# Design review of an antibody Fv against a CopC domain-containing protein

Target, a CopC domain-containing protein from Burkholderiaceae: MSSPAKVRILFDGPLEPSFTTLTVTDASGKRVNVDKASVDPQQPAVVSVALPPLVAGHYTVHWAAVASDGHRTHGDYSFDVK

Starting Fv, numbered sequentially along each chain: VH: QVQLVQSGAEVKKPGASVKVSCKASGYTFTDYVMNWVRQAPGQGLEWMGWISPYTGKTNYAQKVQGRVTMTADTSTSTAYMDLRSLRSDDTAVYYCARLFIDGYIWWFDVWGQGTTVTVSS VL: DIVMTQTPLSLSVTPGQPASISCKSSQSVEDDQGNSYLYWYLQKPGQPPQLLIYKASNRASGVPDRFSGSGSGTDFTLKISRVEAEDVGIYYCMQALTLRFTFGQGTKVEIK

Co-folded model of the target and the binder:
């Protein structure tokens, strides 16, 4: 698959932007997203982060979310670039 | 080099107000939540509240709720803490502290040098 | 707000001997995924606090391995296996589970 221009995650409710994070690392654990993730004010349940062109490899998305009610969750998932 | 530089010492009378500034440099000011923590002479650390320079949202400790206003000026990368209706037990060193966030791991990684506020009659 | 209670409030230790500090919270500082948002700071004389332990048991970068943290839920412990002169200061636990952070009262560690 080709290098995605961004990672975007939709949550089941609105987020606290200043406490919500989204990063992408390569197989060596090096962070590849240049800028901080953001929550769109018009879509407060969505966080996204832009990616530069990625070389072929395995990448891990790391996310930690704080809902506006204070509930905290976190997780990860991965994708491959050909 | 990440730095937080605070305004100078203040001497106030009971009933007055104080506004302490905290100028940030060496990082993107809007990326991090700014906290205020005070320490009375010979006492422990007391969290006062935070402000997000990104959203303008604040959260205040219950003890100072109603007397404190925290603001941020993104054009100067400066946070402010305004404490009103001062009492003698507000005498303390006031610190600003940046909240570092690495995923779900949060701590105060950079502290200002502290601002001594003395409230005496 | 979550109240953090430290014991003892003062500790006088012979150099080379162990020290142990307890921190108890009024309610659990674990998220629903089992992470403890419990932190330990050291404030050396005349300095702002510096991080020692994050997530109850993880040493911050540059912290000697004589420092260890343990515990979960509401009960946490900081141990110093062999106290050295440079360890003098006030130790604080802090919870960061809520967006309304709170510190313990502090434990002053001295050399006798």
């Amino acid at each position: 698959m080709s290098s995605p221009a961004k990672v975007r995650i939709l949550f089941d409710g609105p987020l606290e932007p200043s406490f919500t994070t989204l990063t992408v690392t390569d197989a060596s654990g090096k962070r590849v997203n240049v800028d901080k993730a953001s929550v769109d004010p018009q879509q407060p349940a969505v966080v996204s982060v832009a990616l530069p062109p990625l070389v072929a490899g395995h990448y891990t998305v790391h996310w930690a979310a704080v809902a506006s009610d204070g509930h905290r969750t976190h997780g990860d998932y991965s994708f491959d670039v050909k | 080099q990440v730095q937080l530089v605070q305004s100078g010492a203040e001497v106030k009378k009971p009933g007055a107000s104080v506004k302490v500034s905290c100028k940030a440099s060496g990082y993107t000011f809007t990326d991090y939540v700014m906290n205020w923590v005070r320490q009375a002479p010979g006492q422990g650390l007391e969290w006062m509240g935070w402000i997000s320079p990104y959203t303008g949202k604040t959260n205040y400790a219950q003890k100072v709720q109603g007397r404190v206003t925290m603001t941020a000026d993104t054009s100067t990368s400066t946070a402010y803490m305004d404490l009103r209706s001062l009492r003698s037990d507000d005498t303390a060193v006031y610190y600003c502290a940046r909240l570092f966030i690495d995923g779900y791991i949060w701590w105060f990684d950079v502290w200002g040098q502290g601002t001594t506020v003395t409230v005496s009659s | 707000d979550i109240v953090m209670t430290q014991t003892p409030l003062s500790l006088s230790v012979t150099p080379g001997q162990p020290a142990s500090i307890s921190c108890k919270s009024s309610q659990s500082v674990e998220d629903d995924q089992g992470n403890s948002y419990l932190y330990w700071y050291l404030q050396k004389p005349g300095q702002p606090p510096q991080l020692l332990i994050y997530k109850a048991s993880n040493r911050a970068s540059g912290v000697p391995d004589r420092f260890s943290g343990s515990g979960s839920g509401t009960d946490f412990t900081l141990k110093i296996s062999r106290v050295e002169a440079e360890d003098v200061g006030i130790y604080y636990c802090m919870q960061a589970l809520t967006l309304r952070f709170t510190f313990g009262q502090g434990t002053k560690v001295e050399i006798k």

All structures and binding outcomes here were computed rather than measured, and would need confirming by experiment.

Variant 1. With VH Y104D, in CDR-H3, affinity was estimated to be higher than that of the parent, here the starting Fv. Like the tyrosine, the aspartate lay against target H74 and hydrogen-bonded through its backbone to target R72. Elsewhere, VL L99 reached target V66, VH I101 left target T21, and VL L97 lost its backbone bond to target R72. These contacts did not clearly explain the gain, though a smaller side chain may have fitted more easily. This variant became the parent.

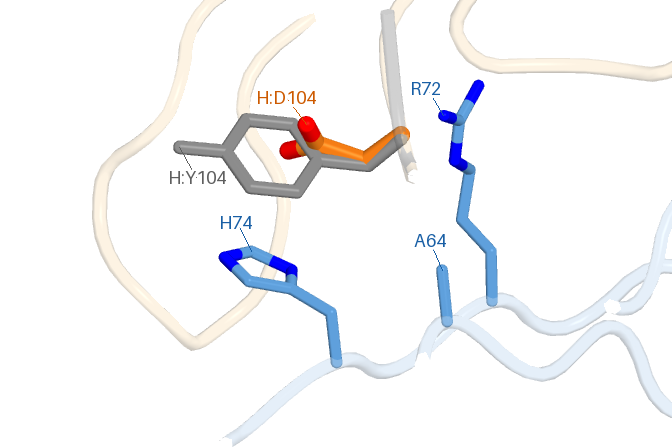
VH Y104D, with the old side chain in gray, the new one in orange, and target A64, R72 and H74 in blue. Throughout, dashed lines are the polar contacts of just the one model drawn; some don't hold up in repeat predictions, and the text doesn't count them.

Variant 2. VH D104F + VL F101W was flagged for lower predicted affinity than the parent. The phenylalanine stayed against target H74 but lost the backbone bond to target R72. In CDR-L3, the tryptophan settled against target F19, which the old ring had only grazed. That extra contact apparently did not offset the cost, though neither edit was tried alone. The pair was dropped.

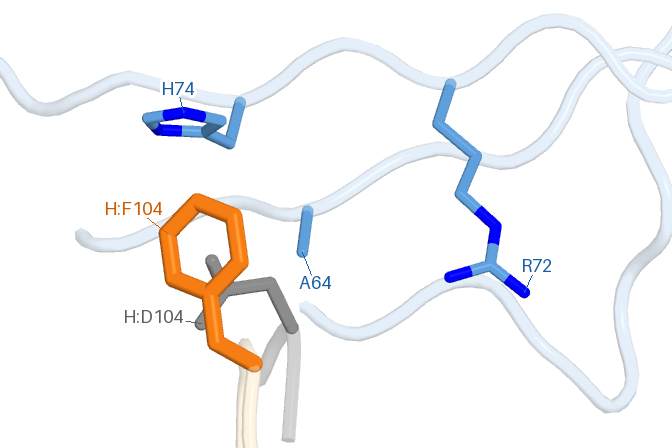
VH D104F with target A64, R72 and H74.

Variant 3. Modelled binding by the VH W50L + VH D104L variant trailed the parent's by a wide margin. VH L104 kept the aspartate's contacts, but VH L50, in CDR-H2, no longer reached target F19. The salt bridge from VH K57 to target E16 also went, and VL D31 replaced VL Q33 and VL N35 in hydrogen-bonding to target H74. Lost aromatic packing was a plausible cause, though it was not isolated. Both edits were discarded.

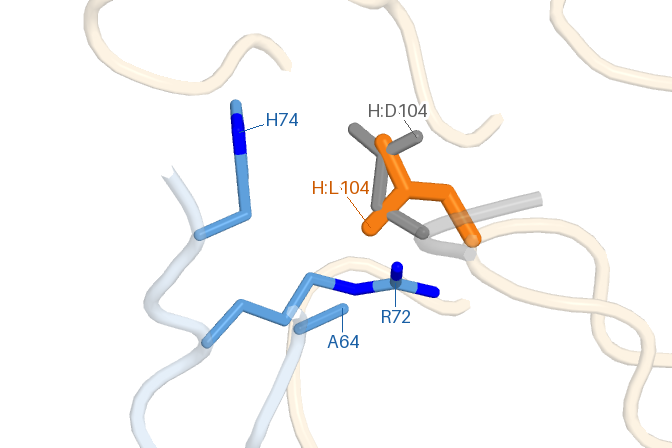
VH D104L with target A64, R72 and H74.

Variant 4. If tested, VH K57N was expected to come out behind the parent. This CDR-H2 edit traded a salt bridge with target E16 for a hydrogen bond, and VL Q33 stopped resting against target H74. A neutral amide was probably a poorer partner for the glutamate than a positive charge. The lysine stayed.

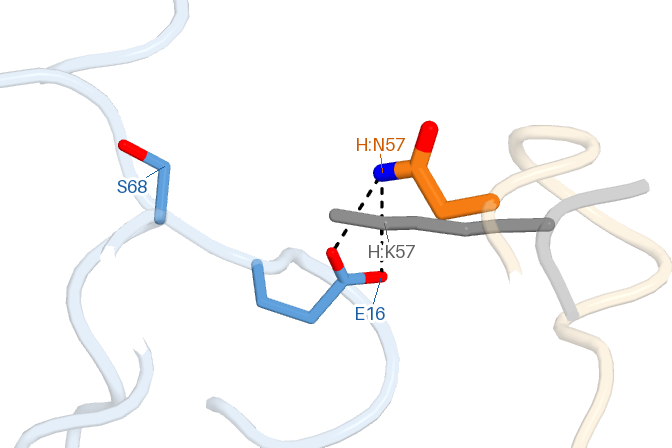
VH K57N with target E16 and S68.

Variant 5. In the model, VH D104V appeared to leave the Fv no better or worse at binding. Valine preserved the backbone bond to target R72 and the contact with target H74. This suggested that aspartate's advantage over tyrosine lay more in compactness than in charge. The parent kept VH D104.

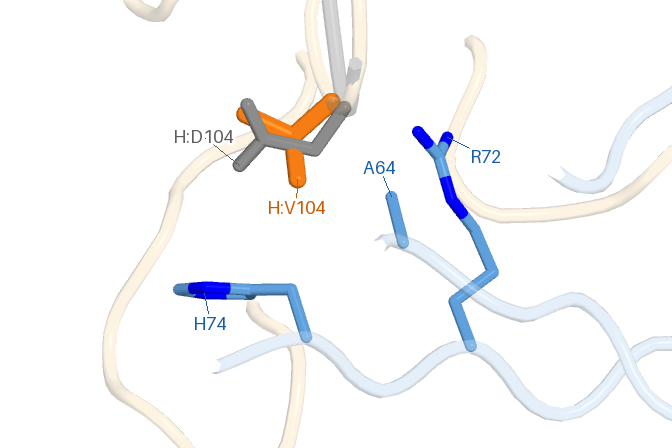
VH D104V with target A64, R72 and H74.

Variant 6. VH G103K was predicted to make the Fv bind better. The CDR-H3 glycine had only brushed target T21 and A64. The lysine stretched across the target's strand residues H62, W63 and H74 and formed a salt bridge with target D76. Covering unused surface and pairing charges probably outweighed the loss of the hydrogen bond from VL N35 to target H74. The edit was carried forward.

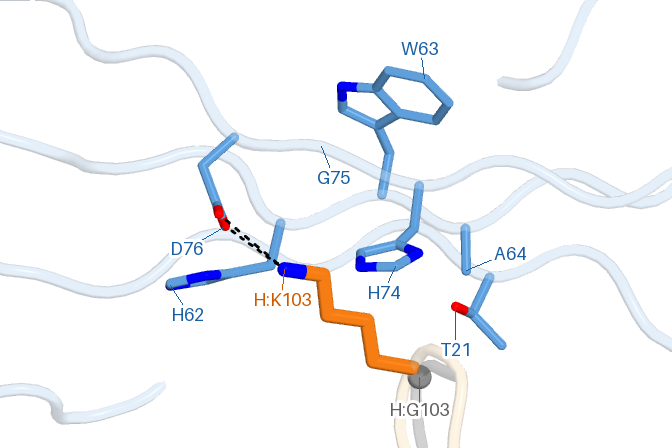
VH G103K with target residues including H62, W63, H74 and D76.

Variant 7. The VL A96V variant's affinity was estimated to be close to the parent's. Either residue at this CDR-L3 position hydrogen-bonded to target R72 through the backbone, and the larger side chain found no new contact, which likely explained the tie. The alanine was retained.

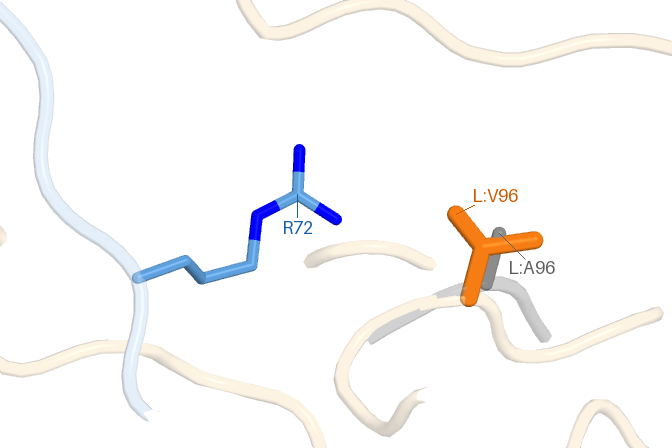
VL A96V with target R72.

Variant 8. VH D104K was flagged for a steep fall in predicted affinity. The new lysine hydrogen-bonded to target H74 but gave up the backbone bond to target R72. Its neighbour, VH K103, lost its hold on target W63, H74 and D76. A long, positive side chain may have crowded or repelled that adjacent lysine. The edit was dropped.

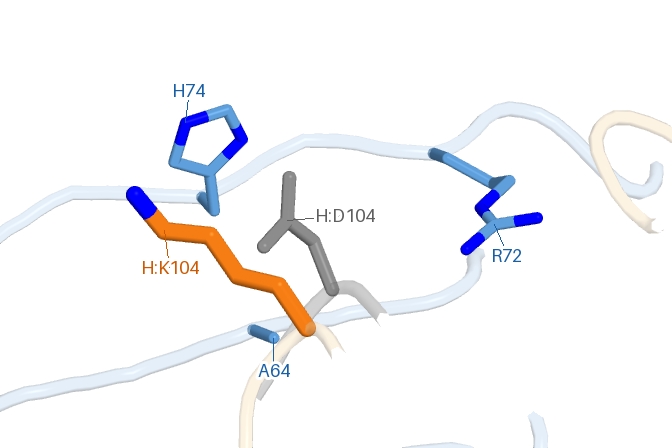
VH D104K with target A64, R72 and H74.

Variant 9. Computed binding by the VL L99P variant resembled the parent's. In CDR-L3, proline kept the leucine's nonpolar contacts with target F19 and V66 and added target G70. VL Y37 and the backbone of VL L97 also gained hydrogen bonds to target R72. The contacts did not explain why these additions brought no benefit, and the parent was unchanged.

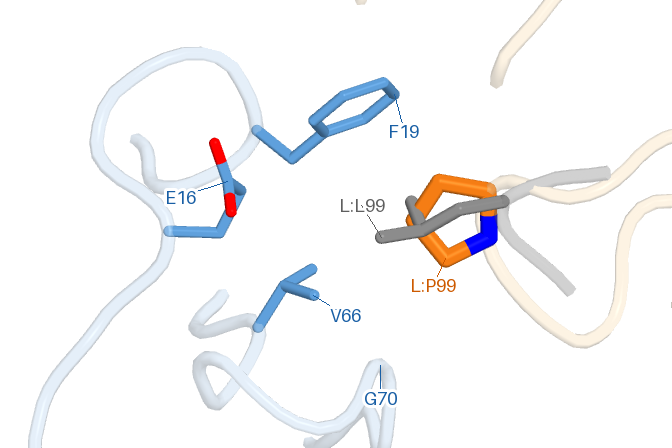
VL L99P with target E16, F19, V66 and G70.

Variant 10. In a test, VH T55D + VL N35D would be expected to finish ahead of the parent. In CDR-H2, the threonine had rested on target P17, whereas the aspartate only skimmed target P17 and S18. In CDR-L1, VL D35 turned a marginal contact with target H74 into a hydrogen bond, and the VH K103 backbone gained a bond to target T21. A carboxylate is a good acceptor for a histidine's ring NH, which may have helped, but neither edit was made alone. Both entered the parent.

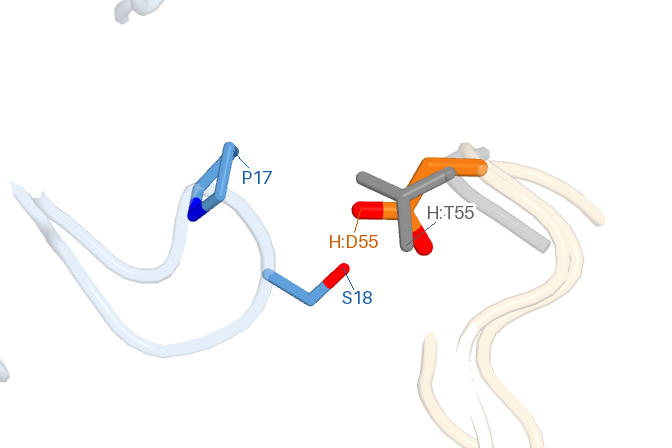
VH T55D with target P17 and S18.

Variant 11. As modelled, VH K103D + VH D104Y left the Fv worse at binding. VH D103 kept the backbone bond to target T21 but lost the lysine's contacts with target W63 and H74 and its salt bridge to target D76. VH Y104 made the same contacts as the aspartate had. The lost charge pair and the added bulk could each have contributed, and neither edit was kept.

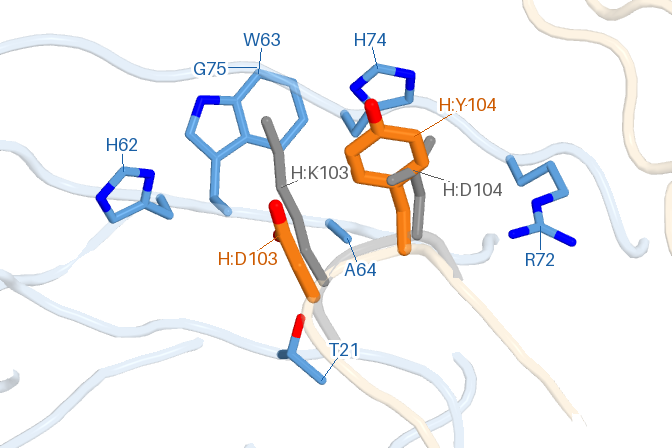
VH K103D + VH D104Y with target residues including T21, W63, R72 and H74.

Variant 12. VH K103G + VH D104Y, which restored the starting CDR-H3, was predicted to make the Fv bind far worse. The tyrosine again kept the aspartate's contacts, while the glycine gave up the lysine's interactions and only grazed target T21 and A64. This design differed from variant 11 only at VH 103, so the larger drop may have reflected glycine's flexibility or the missing backbone bond to target T21. The parent stood.

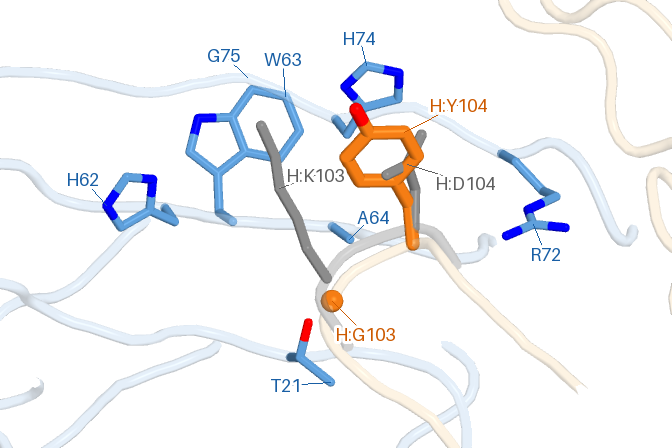
VH K103G + VH D104Y with target residues including T21, A64, R72 and H74.

Variant 13. The VL D31Y variant's affinity was estimated to be lower than the parent's. The CDR-L1 aspartate had sat at the fringe of target R72 and H74, whereas the tyrosine pressed against target R72 and T73. Hydrogen bonds disappeared between VL Q33 and the target H74 backbone, and between the VH K103 backbone and target T21. The ring seemed to win its contacts at the expense of more useful polar ones, and was not adopted.

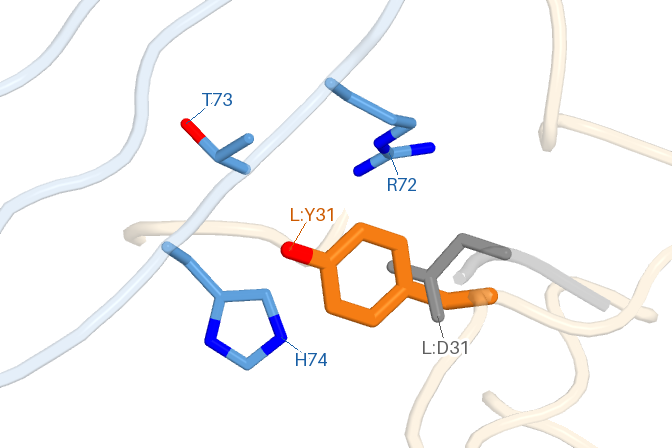
VL D31Y with target R72, T73 and H74.

Variant 14. VL D35L was flagged for reduced affinity in the prediction. Leucine touched target H74, but its nonpolar side chain could not replace the aspartate's hydrogen bond. VH K103 also lost contact with target H74 and its backbone bond to target T21, while VH D104 lost its bond to target R72. The VL aspartate may therefore have helped to seat CDR-H3, and it was retained.

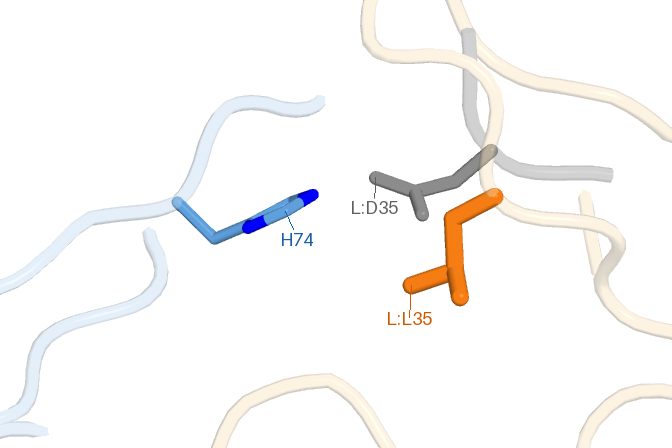
VL D35L with target H74.

Variant 15. Predicted binding by the VH I101F variant fell far short of the parent's. The CDR-H3 isoleucine had nestled against target F19, but the phenylalanine lay against target T21 and K36 instead. VH K103 picked up target H62 while losing target W63, H74 and the D76 salt bridge. The ring probably did not fit the isoleucine's space and displaced the loop. The edit was discarded.

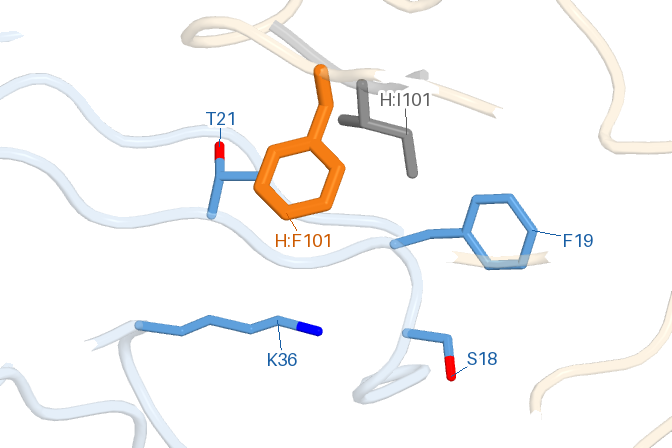
VH I101F with target S18, F19, T21 and K36.

Variant 16. If tested, VL D35K was expected to fall behind the parent. Like leucine, lysine touched target H74 without hydrogen-bonding to it, and VH K103 again lost its bond to target T21 and its contact with target H74. The similar results with a neutral and a positive residue pointed to the missing acceptor as the likely cause. The aspartate stayed.

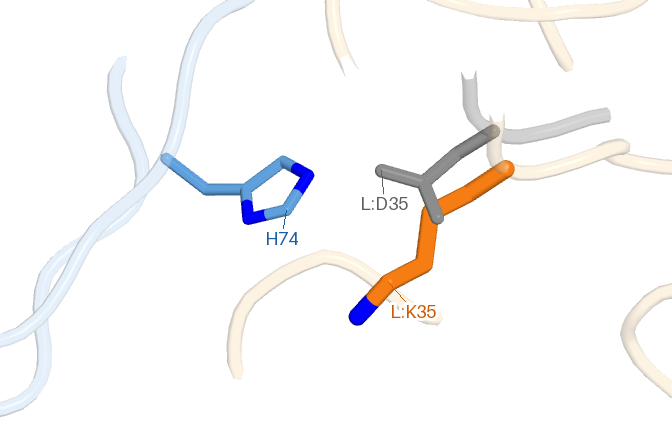
VL D35K with target H74.

Variant 17. In the model, VH W106G appeared to leave the Fv much worse at binding. The CDR-H3 tryptophan had spanned target F19, V66 and R72, whereas glycine made no lasting contact. VH K103 also came away from target W63, H74 and D76. New contacts from VH I101 to target T21 and from VL L97 to target R72 did not compensate. Removing the indole probably opened a cavity and loosened the loop, and the edit was dropped.

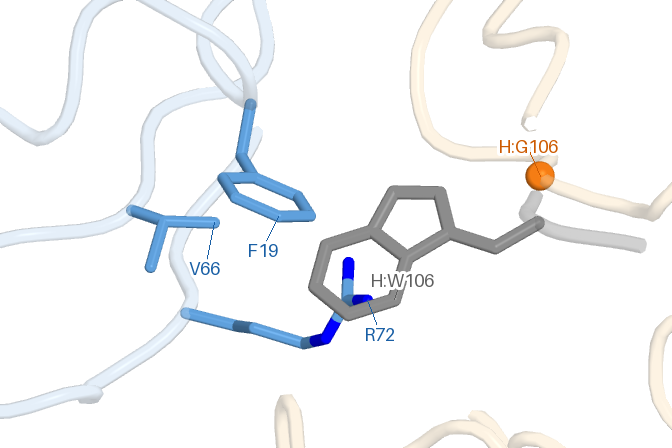
VH W106G with target F19, V66 and R72.

The best design overall was variant 10, carrying VH T55D + VH G103K + VH Y104D + VL N35D. It was predicted to bind far better than the starting Fv, and its interface was modelled with confidence.

Final Fv: VH: QVQLVQSGAEVKKPGASVKVSCKASGYTFTDYVMNWVRQAPGQGLEWMGWISPYDGKTNYAQKVQGRVTMTADTSTSTAYMDLRSLRSDDTAVYYCARLFIDKDIWWFDVWGQGTTVTVSS VL: DIVMTQTPLSLSVTPGQPASISCKSSQSVEDDQGDSYLYWYLQKPGQPPQLLIYKASNRASGVPDRFSGSGSGTDFTLKISRVEAEDVGIYYCMQALTLRFTFGQGTKVEIK

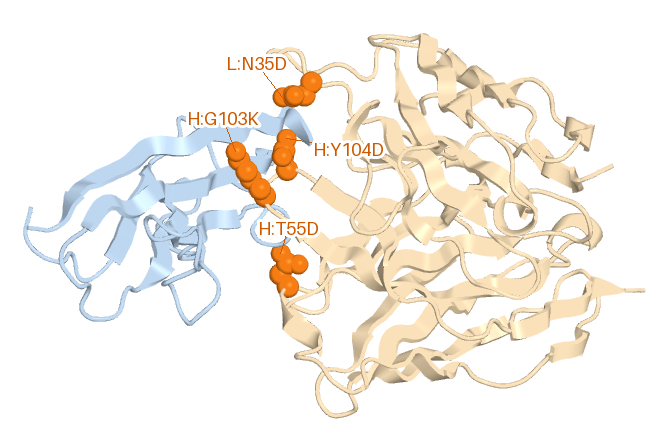
The whole final complex, with the target in pale blue, the Fv in pale orange and the side chains that differ from the start as orange spheres.

For this target, the predictions favored a nonpolar cradle around its loop residue F19, built from VH V33, W50, L99, I101 and W106 together with VL L99. They preferred a large aromatic at VH 106, probably another at VH 50, and a branched aliphatic at VH 101. Around that core, they favored lysines at VH 57 and VH 103 to pair with target E16 and D76, and a short acceptor such as aspartate at VL 35 for target H74. VH 104 did best with a compact residue, aspartate or valine, whose backbone bonded to target R72. Valine at VL 96 and proline at VL 99 were tolerated without gain.

The predictions argued against aromatics or lysine at VH 104, added aromatic bulk at VH 101 or VL 31, and hollowing out the cradle. Extra contacts did not help when they came at the cost of the hydrogen bonds around target R72 and H74 or the reach of VH K103 to target D76.